Q: What is the starting design, and how does it sit?

A: It is a minibinder against the citrate lyase acyl carrier protein of Mesoplasma. All structures and binding effects here come from computation, not measurement.

Target: MKITKKAMAGSVESGDILVTLEPSTTDKLDIVLTSTFDKQYHKNILDVAEQQLAALNITSGKVILNDQGALPGAIRARIITAVDRMGDAQ

Starting binder: SEREKKIKKFLENFVSTAKDLIDVIKKKMKKAKEAIEKGKKPKQFKFIPALLKLLKELPQQYPVAFYIEFIAQ

Backbone model:
Amino acid sequence: MKITKKAMAGSVESGDILVTLEPSTTDKLDIVLTSTFDKQYHKNILDVAEQQLAALNITSGKVILNDQGALPGAIRARIITAVDRMGDAQ
Amino acid sequence: SEREKKIKKFLENFVSTAKDLIDVIKKKMKKAKEAIEKGKKPKQFKFIPALLKLLKELPQQYPVAFYIEFIAQ
Repeated sequence: MKITKKAMAGSVESGDILVTLEPSTTDKLDIVLTSTFDKQYHKNILDVAEQQLAALNITSGKVILNDQGALPGAIRARIITAVDRMGDAQ
Repeated sequence: SEREKKIKKFLENFVSTAKDLIDVIKKKMKKAKEAIEKGKKPKQFKFIPALLKLLKELPQQYPVAFYIEFIAQ
């Protein structure tokens, strides 16, 4: 499935993550991460996000993650919510 | 206190996250019901078990953080 519409979930509050989905003209999935954690933890955040997007069959589009210290379960939940909202924006 | 404010923020984040996830589950169940009523395949059912598992696991992450903060006093 491609990201076909802009959608958002979460917040930039402490302990949360803001997930923004944007359409792209490429066939690639582009994940952009900004996080309050040190760069060595970015891979852990990206791994959780990539796994969750793969489980949702997202194969292309831009996913912008603005992390303020979110727990892994919150990262997954916000991604799931954003993808659901994308589907609702008919 | 600073500890009480931190616990309150964790609870607020949990409540917000759980509400959004419950809304996703409700929407998928509604769409599945509508598909069945139209004699169509309810594609949404394959995602619901994983969503329910995530919803069950969310509180476990937040209560541990509270105990750690409380004990460190």

Two binder helices lie against the target. On the first, Asp20 forms salt bridges with target Arg78 and Arg85, and Lys27 with target Asp84 and Asp88, while Leu21 and Val24 meet target Ile80. The second covers target Leu71, Gly73 and Ala77. Each step mutates the template, the best design so far.

Q: In which direction does K56P push predicted binding?

A: Sharply downward. Binder Lys56 has no stable target contact, yet the variant cannot be placed reliably. Proline probably disrupts the second helix.

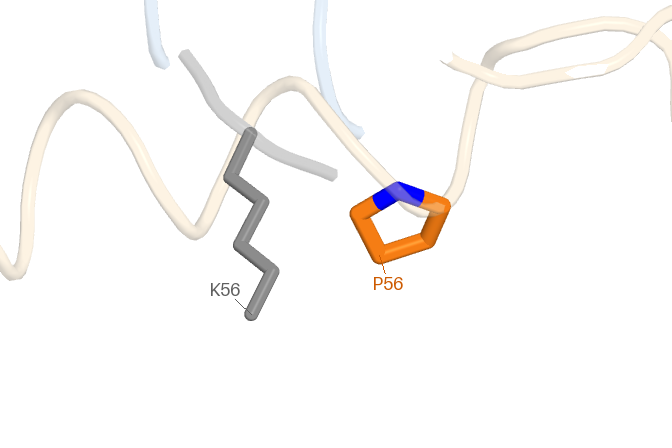
K56P overlaid on the earlier pose, with no target residue in range; close-ups show old side chains gray, new ones orange and target residues blue. These views use one predicted model apiece and draw its polar contacts as dashes; a bond that most other predictions lack is treated as absent in the text.

Q: Is F47Y/V64E predicted to bind worse than the template?

A: Yes, worse, with an uncertain pose. Binder Phe47 only grazes target Ala55, and Val64 makes no lasting contact, so the interface offers little explanation.

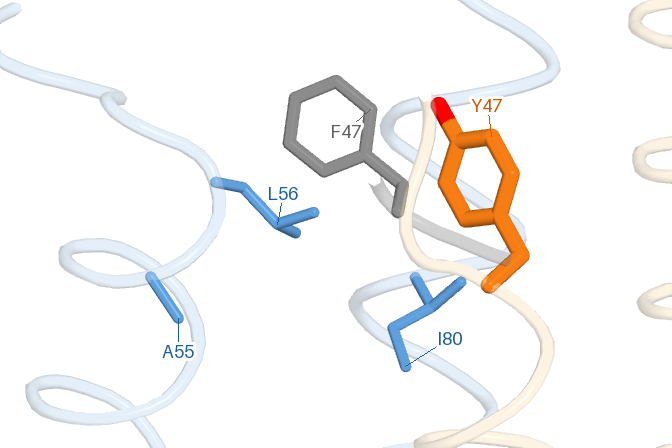
F47Y overlaid on the earlier pose, near target Ala55, Leu56 and Ile80.

Q: Is R3L/A65S a poorer binder in the predictions?

A: Yes, poorer. Binder position 3 stays off the target, while Ser65 newly meets target Leu71 and Lys9 reaches target Glu13. A hydroxyl may suit leucine badly, but neither mutation is isolated.

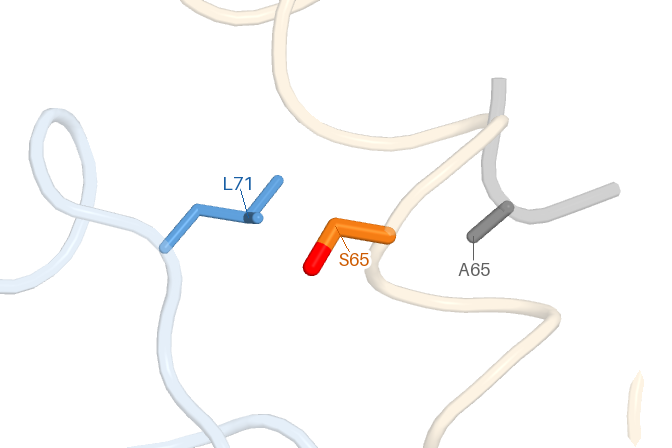
A65S beside target Leu71, with the old binder overlaid on the new pose.

Q: Is predicted binding preserved, improved or reduced by V64E alone?

A: Greatly reduced, with no dependable pose. This mutation does harm without F47Y. Since binder Val64 has no regular target contact, the charge may disturb the binder's own packing.

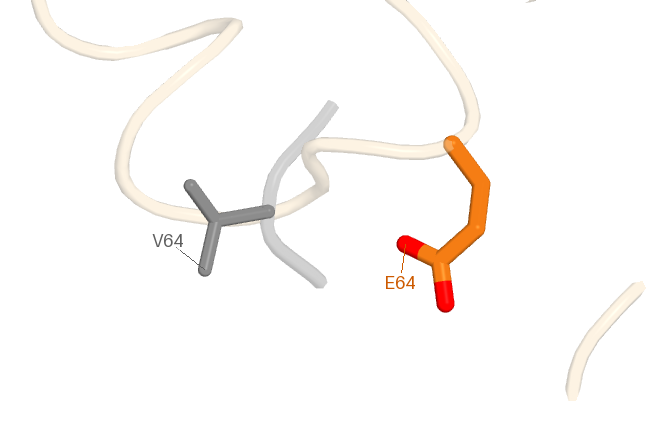
V64E overlaid on the earlier pose, with no target residue in range.

Q: Which way does K28Q/Q44N move predicted binding?

A: Upward, and this becomes the template. Binder Gln28 now brushes target Asp84, while loop position 44 stays clear. Elsewhere, Phe47 settles against target Leu56 and Lys9 leaves target Ser14. The added hydrophobic contact may help, though neither mutation can be credited alone.

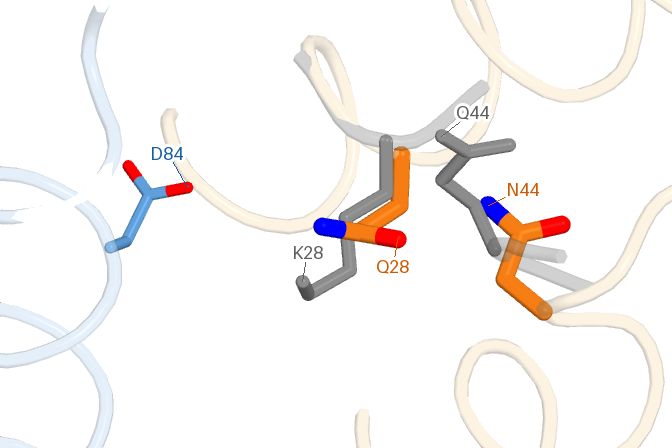
K28Q/Q44N, with target Asp84.

Q: Is L21P/Y62D expected to bind worse than the template?

A: Yes, far worse, and its placement is unreliable. Binder Leu21 lightly touches target Ala77, Ile80 and Thr81, and Tyr62 rests on target Leu71. Proline within a helix and a charge beside leucine are both plausible causes.

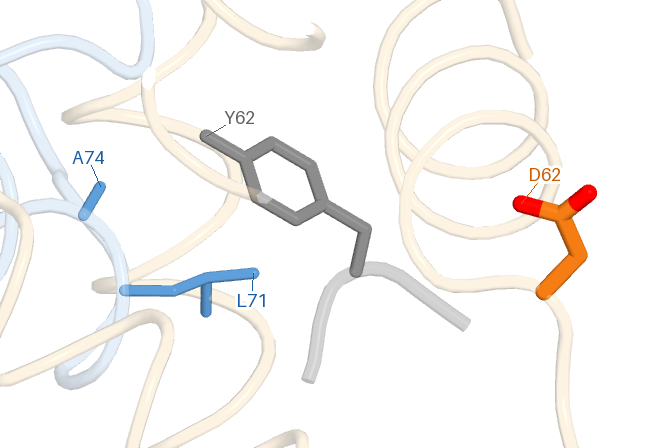
Y62D overlaid on the earlier pose, near target Leu71 and Ala74.

Q: Is F47L/Q61L a poorer predicted binder?

A: Yes, much poorer, with no trustworthy pose. In the template, Phe47 contacts target Leu56, and Gln61 lies against target Leu71 and hydrogen-bonds to the Gly73 backbone. Leucine side chains supply neither the ring nor that bond, and either loss could matter.

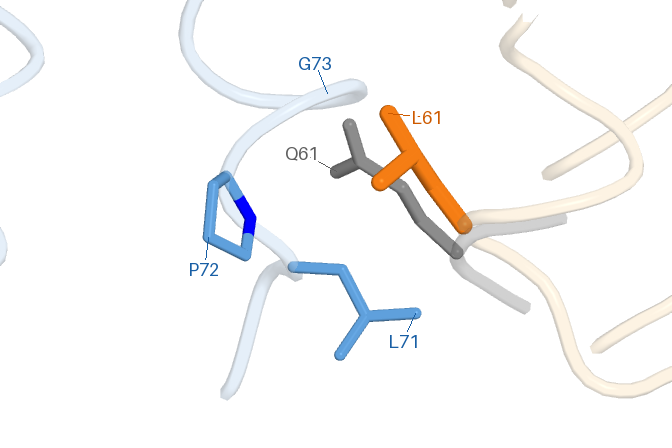
Q61L, with target Leu71, Pro72 and Gly73.

Q: Does K27R/Y62V preserve, improve or reduce predicted binding?

A: It reduces it. Binder Arg27 keeps the salt bridges to target Asp84 and Asp88, but Val62 falls short of target Leu71. Phe10 reaches that leucine instead, Thr17 bonds to target Arg78, and Asn13 loses its bond to target Gly15. Losing the tyrosine seems the likelier cause.

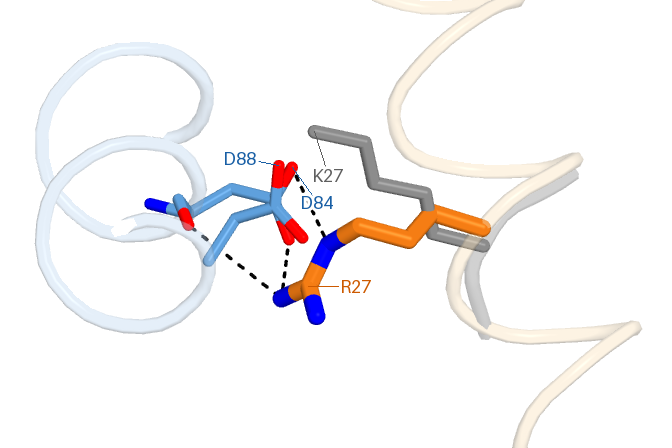
K27R, with target Asp84 and Asp88.

Q: Where does T17K/L21Y send predicted binding?

A: Steeply downward, leaving the pose in doubt. Binder Thr17 sits against target Ala74, and Leu21 skims target Ala77, Ile80 and Thr81. Larger side chains may crowd this space, and lysine would bring positive charge near target Arg78.

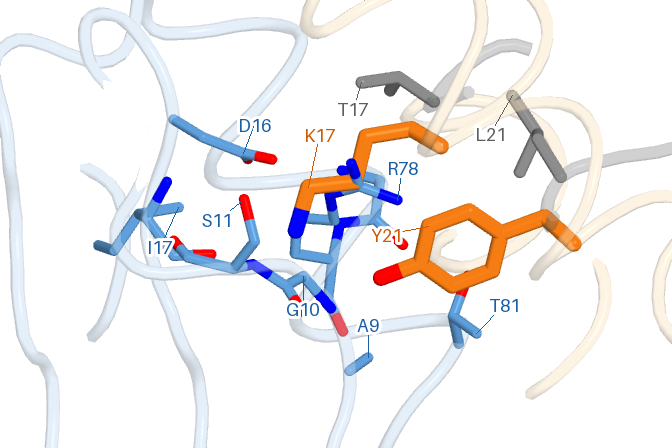
T17K/L21Y overlaid on the earlier pose, with target residues including Asp16, Ala77, Arg78 and Thr81.

Q: Is P59I modelled as binding worse than the template?

A: No, far better, and it becomes the template. Neither residue at binder position 59 holds a target contact. However, Asn13 gains contact with target Asp16, Thr17 a hydrogen bond to target Arg78, and Leu54 contact with target Gly73. Removing proline probably regularizes the second helix and helps the whole face fit.

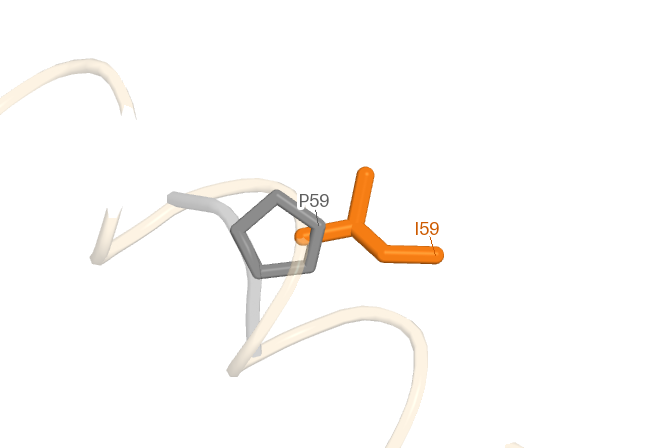
P59I, with no target residue in range.

Q: Is N13Y/V24L computed to be a poorer binder?

A: Yes, much poorer, without a credible pose. Binder Asn13 bonds to the backbone of target Gly15 and touches Asp16, while Val24 fits against target Ile80 and Asp84. Both replacements are bulkier and may not fit.

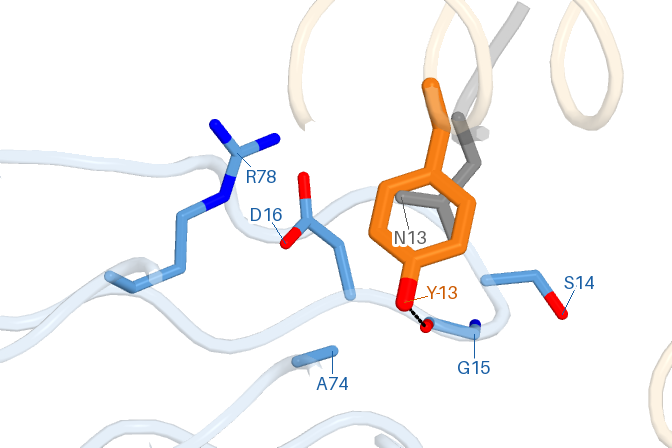
N13Y, with target Ser14, Gly15, Asp16, Ala74 and Arg78.

Q: Is predicted binding preserved, improved or reduced after K9E/L54F?

A: Roughly preserved, so the template stays. Binder position 9 loses a faint contact with target Glu13. Position 54 trades target Gly73 and Ala77 for Gln52 and Ile80, keeping Arg76. Binder Leu21 closes on target Ala77 and Ile80, and Glu57 forms a salt bridge with target Arg76. Gains and losses may cancel.

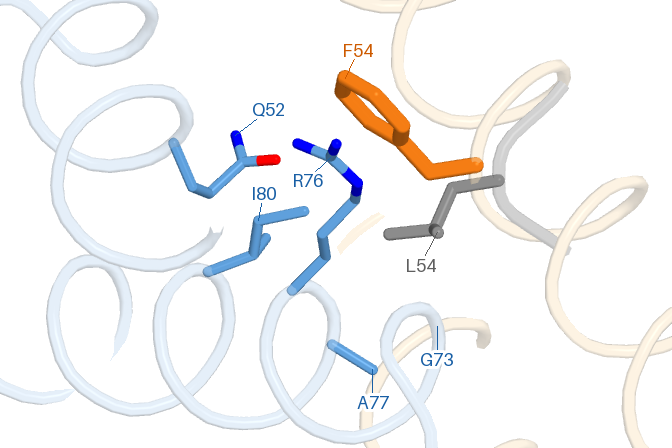
L54F, with target Gln52, Gly73, Arg76, Ala77 and Ile80.

Q: In which direction does V24Q push predicted binding?

A: Far downward, and the pose becomes unreliable. Binder Val24 nestles against target Ile80 and Asp84, where glutamine is probably too long and polar. The earlier leucine variant also fits a preference for something compact.

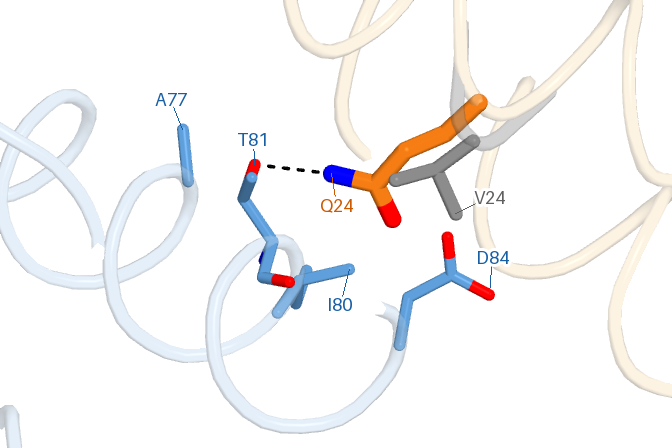
V24Q, with target Ala77, Ile80, Thr81 and Asp84.

Q: Is D20N/L58M predicted to bind worse than the template?

A: Yes, far worse. Binder Asn20 keeps contact with target Thr81, but a hydrogen bond to Arg78 replaces the salt bridges to Arg78 and Arg85. Met58 extends from target Gly73 to Ala77, Leu21 gains target Ile80, and Gln61 loses its backbone bond. The missing charge is a likely, though unisolated, cause.

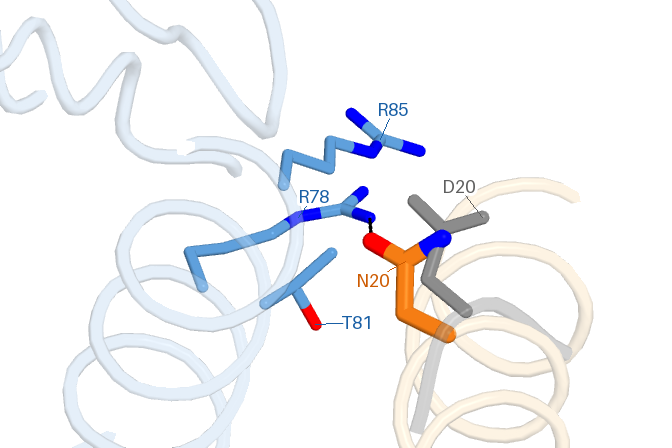
D20N, with target Arg78, Thr81 and Arg85.

Q: Is K27S a poorer predicted binder?

A: No, about equivalent, and the template stays. Binder Ser27 only grazes target Asp84 and Asp88, giving up lysine's salt bridges. These may be exposed enough to water that they contribute little.

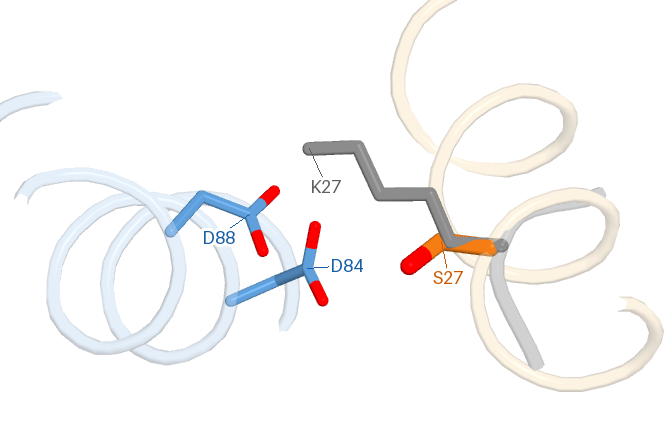
K27S, with target Asp84 and Asp88.

Q: Does N13S/D20Q preserve, improve or reduce predicted binding?

A: It reduces it greatly. Binder Ser13 bonds to target Asp16 instead of Gly15. Gln20 bonds to target Arg78 and touches Thr81, but lacks the salt bridges. Binder Phe10 gains target Ser14 and Gly15, Thr17 shifts from target Ala74 toward Arg78, and Leu58 and Tyr62 lose their contacts. Again, neutralizing position 20 accompanies a large drop.

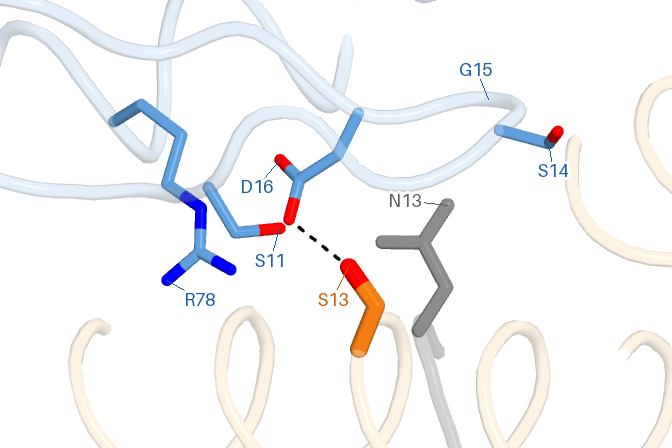
N13S, with target Ser11, Ser14, Gly15, Asp16 and Arg78.

Q: Which way does F45L/L54Q move predicted binding?

A: Upward, making it the template. Binder loop position 45 stays off the target. Gln54 leaves target Gly73, Arg76 and Ala77 for Ile80, while Leu21 gains target Ala77 and Ile80, and Tyr62 gains target Ala74. The helices may sit more snugly, but Leu21 gains the same contacts in the Phe54 variant without net benefit, so the cause remains open.

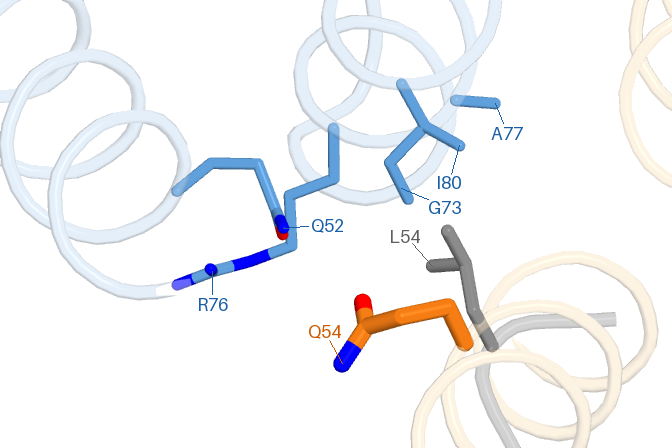
L54Q, with target Gln52, Gly73, Arg76, Ala77 and Ile80.

Q: Which design is best overall?

A: The one carrying K28Q/Q44N/F45L/L54Q/P59I. It is predicted to bind far better than the start, with a confidently modelled interface.

Final binder: SEREKKIKKFLENFVSTAKDLIDVIKKQMKKAKEAIEKGKKPKNLKFIPALLKQLKELIQQYPVAFYIEFIAQ

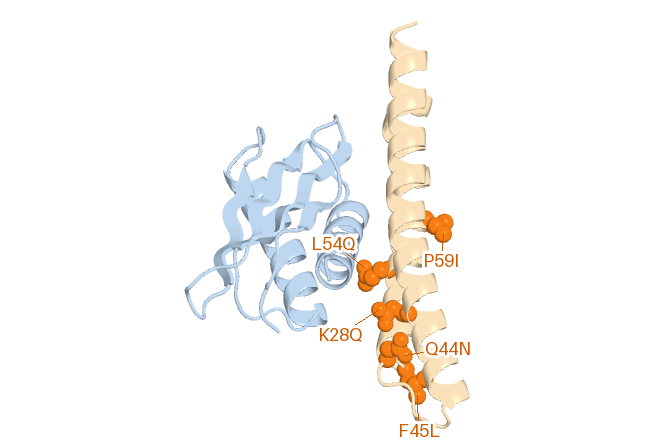
The final complex, target pale blue and binder pale orange, with side chains that differ from the start as orange spheres.

Q: What does this target want from a binder?

A: The predictions favor a negative charge at binder position 20, facing target Arg78 and Arg85, and a compact hydrophobic residue at 24, against target Ile80. Binder Leu21 and Leu51 also cover that isoleucine, with Phe47 on target Leu56 and Leu58 on target Gly73.

They also favor keeping small polar residues at binder positions 13, 16 and 17 for hydrogen bonds to target Gly15, Asp16 and Arg78, along with Gln61 for the target's Gly73 backbone and Tyr62 over its Leu71. Much of this rests on paired mutations. Binder positions 27 and 54 appear more tolerant.

The predictions disfavor proline within the helices, glutamate at binder position 64, a neutral amide at 20 or 24, and extra bulk along the first helix's close-fitting face. Residues away from the target matter too, probably by keeping the helices in shape.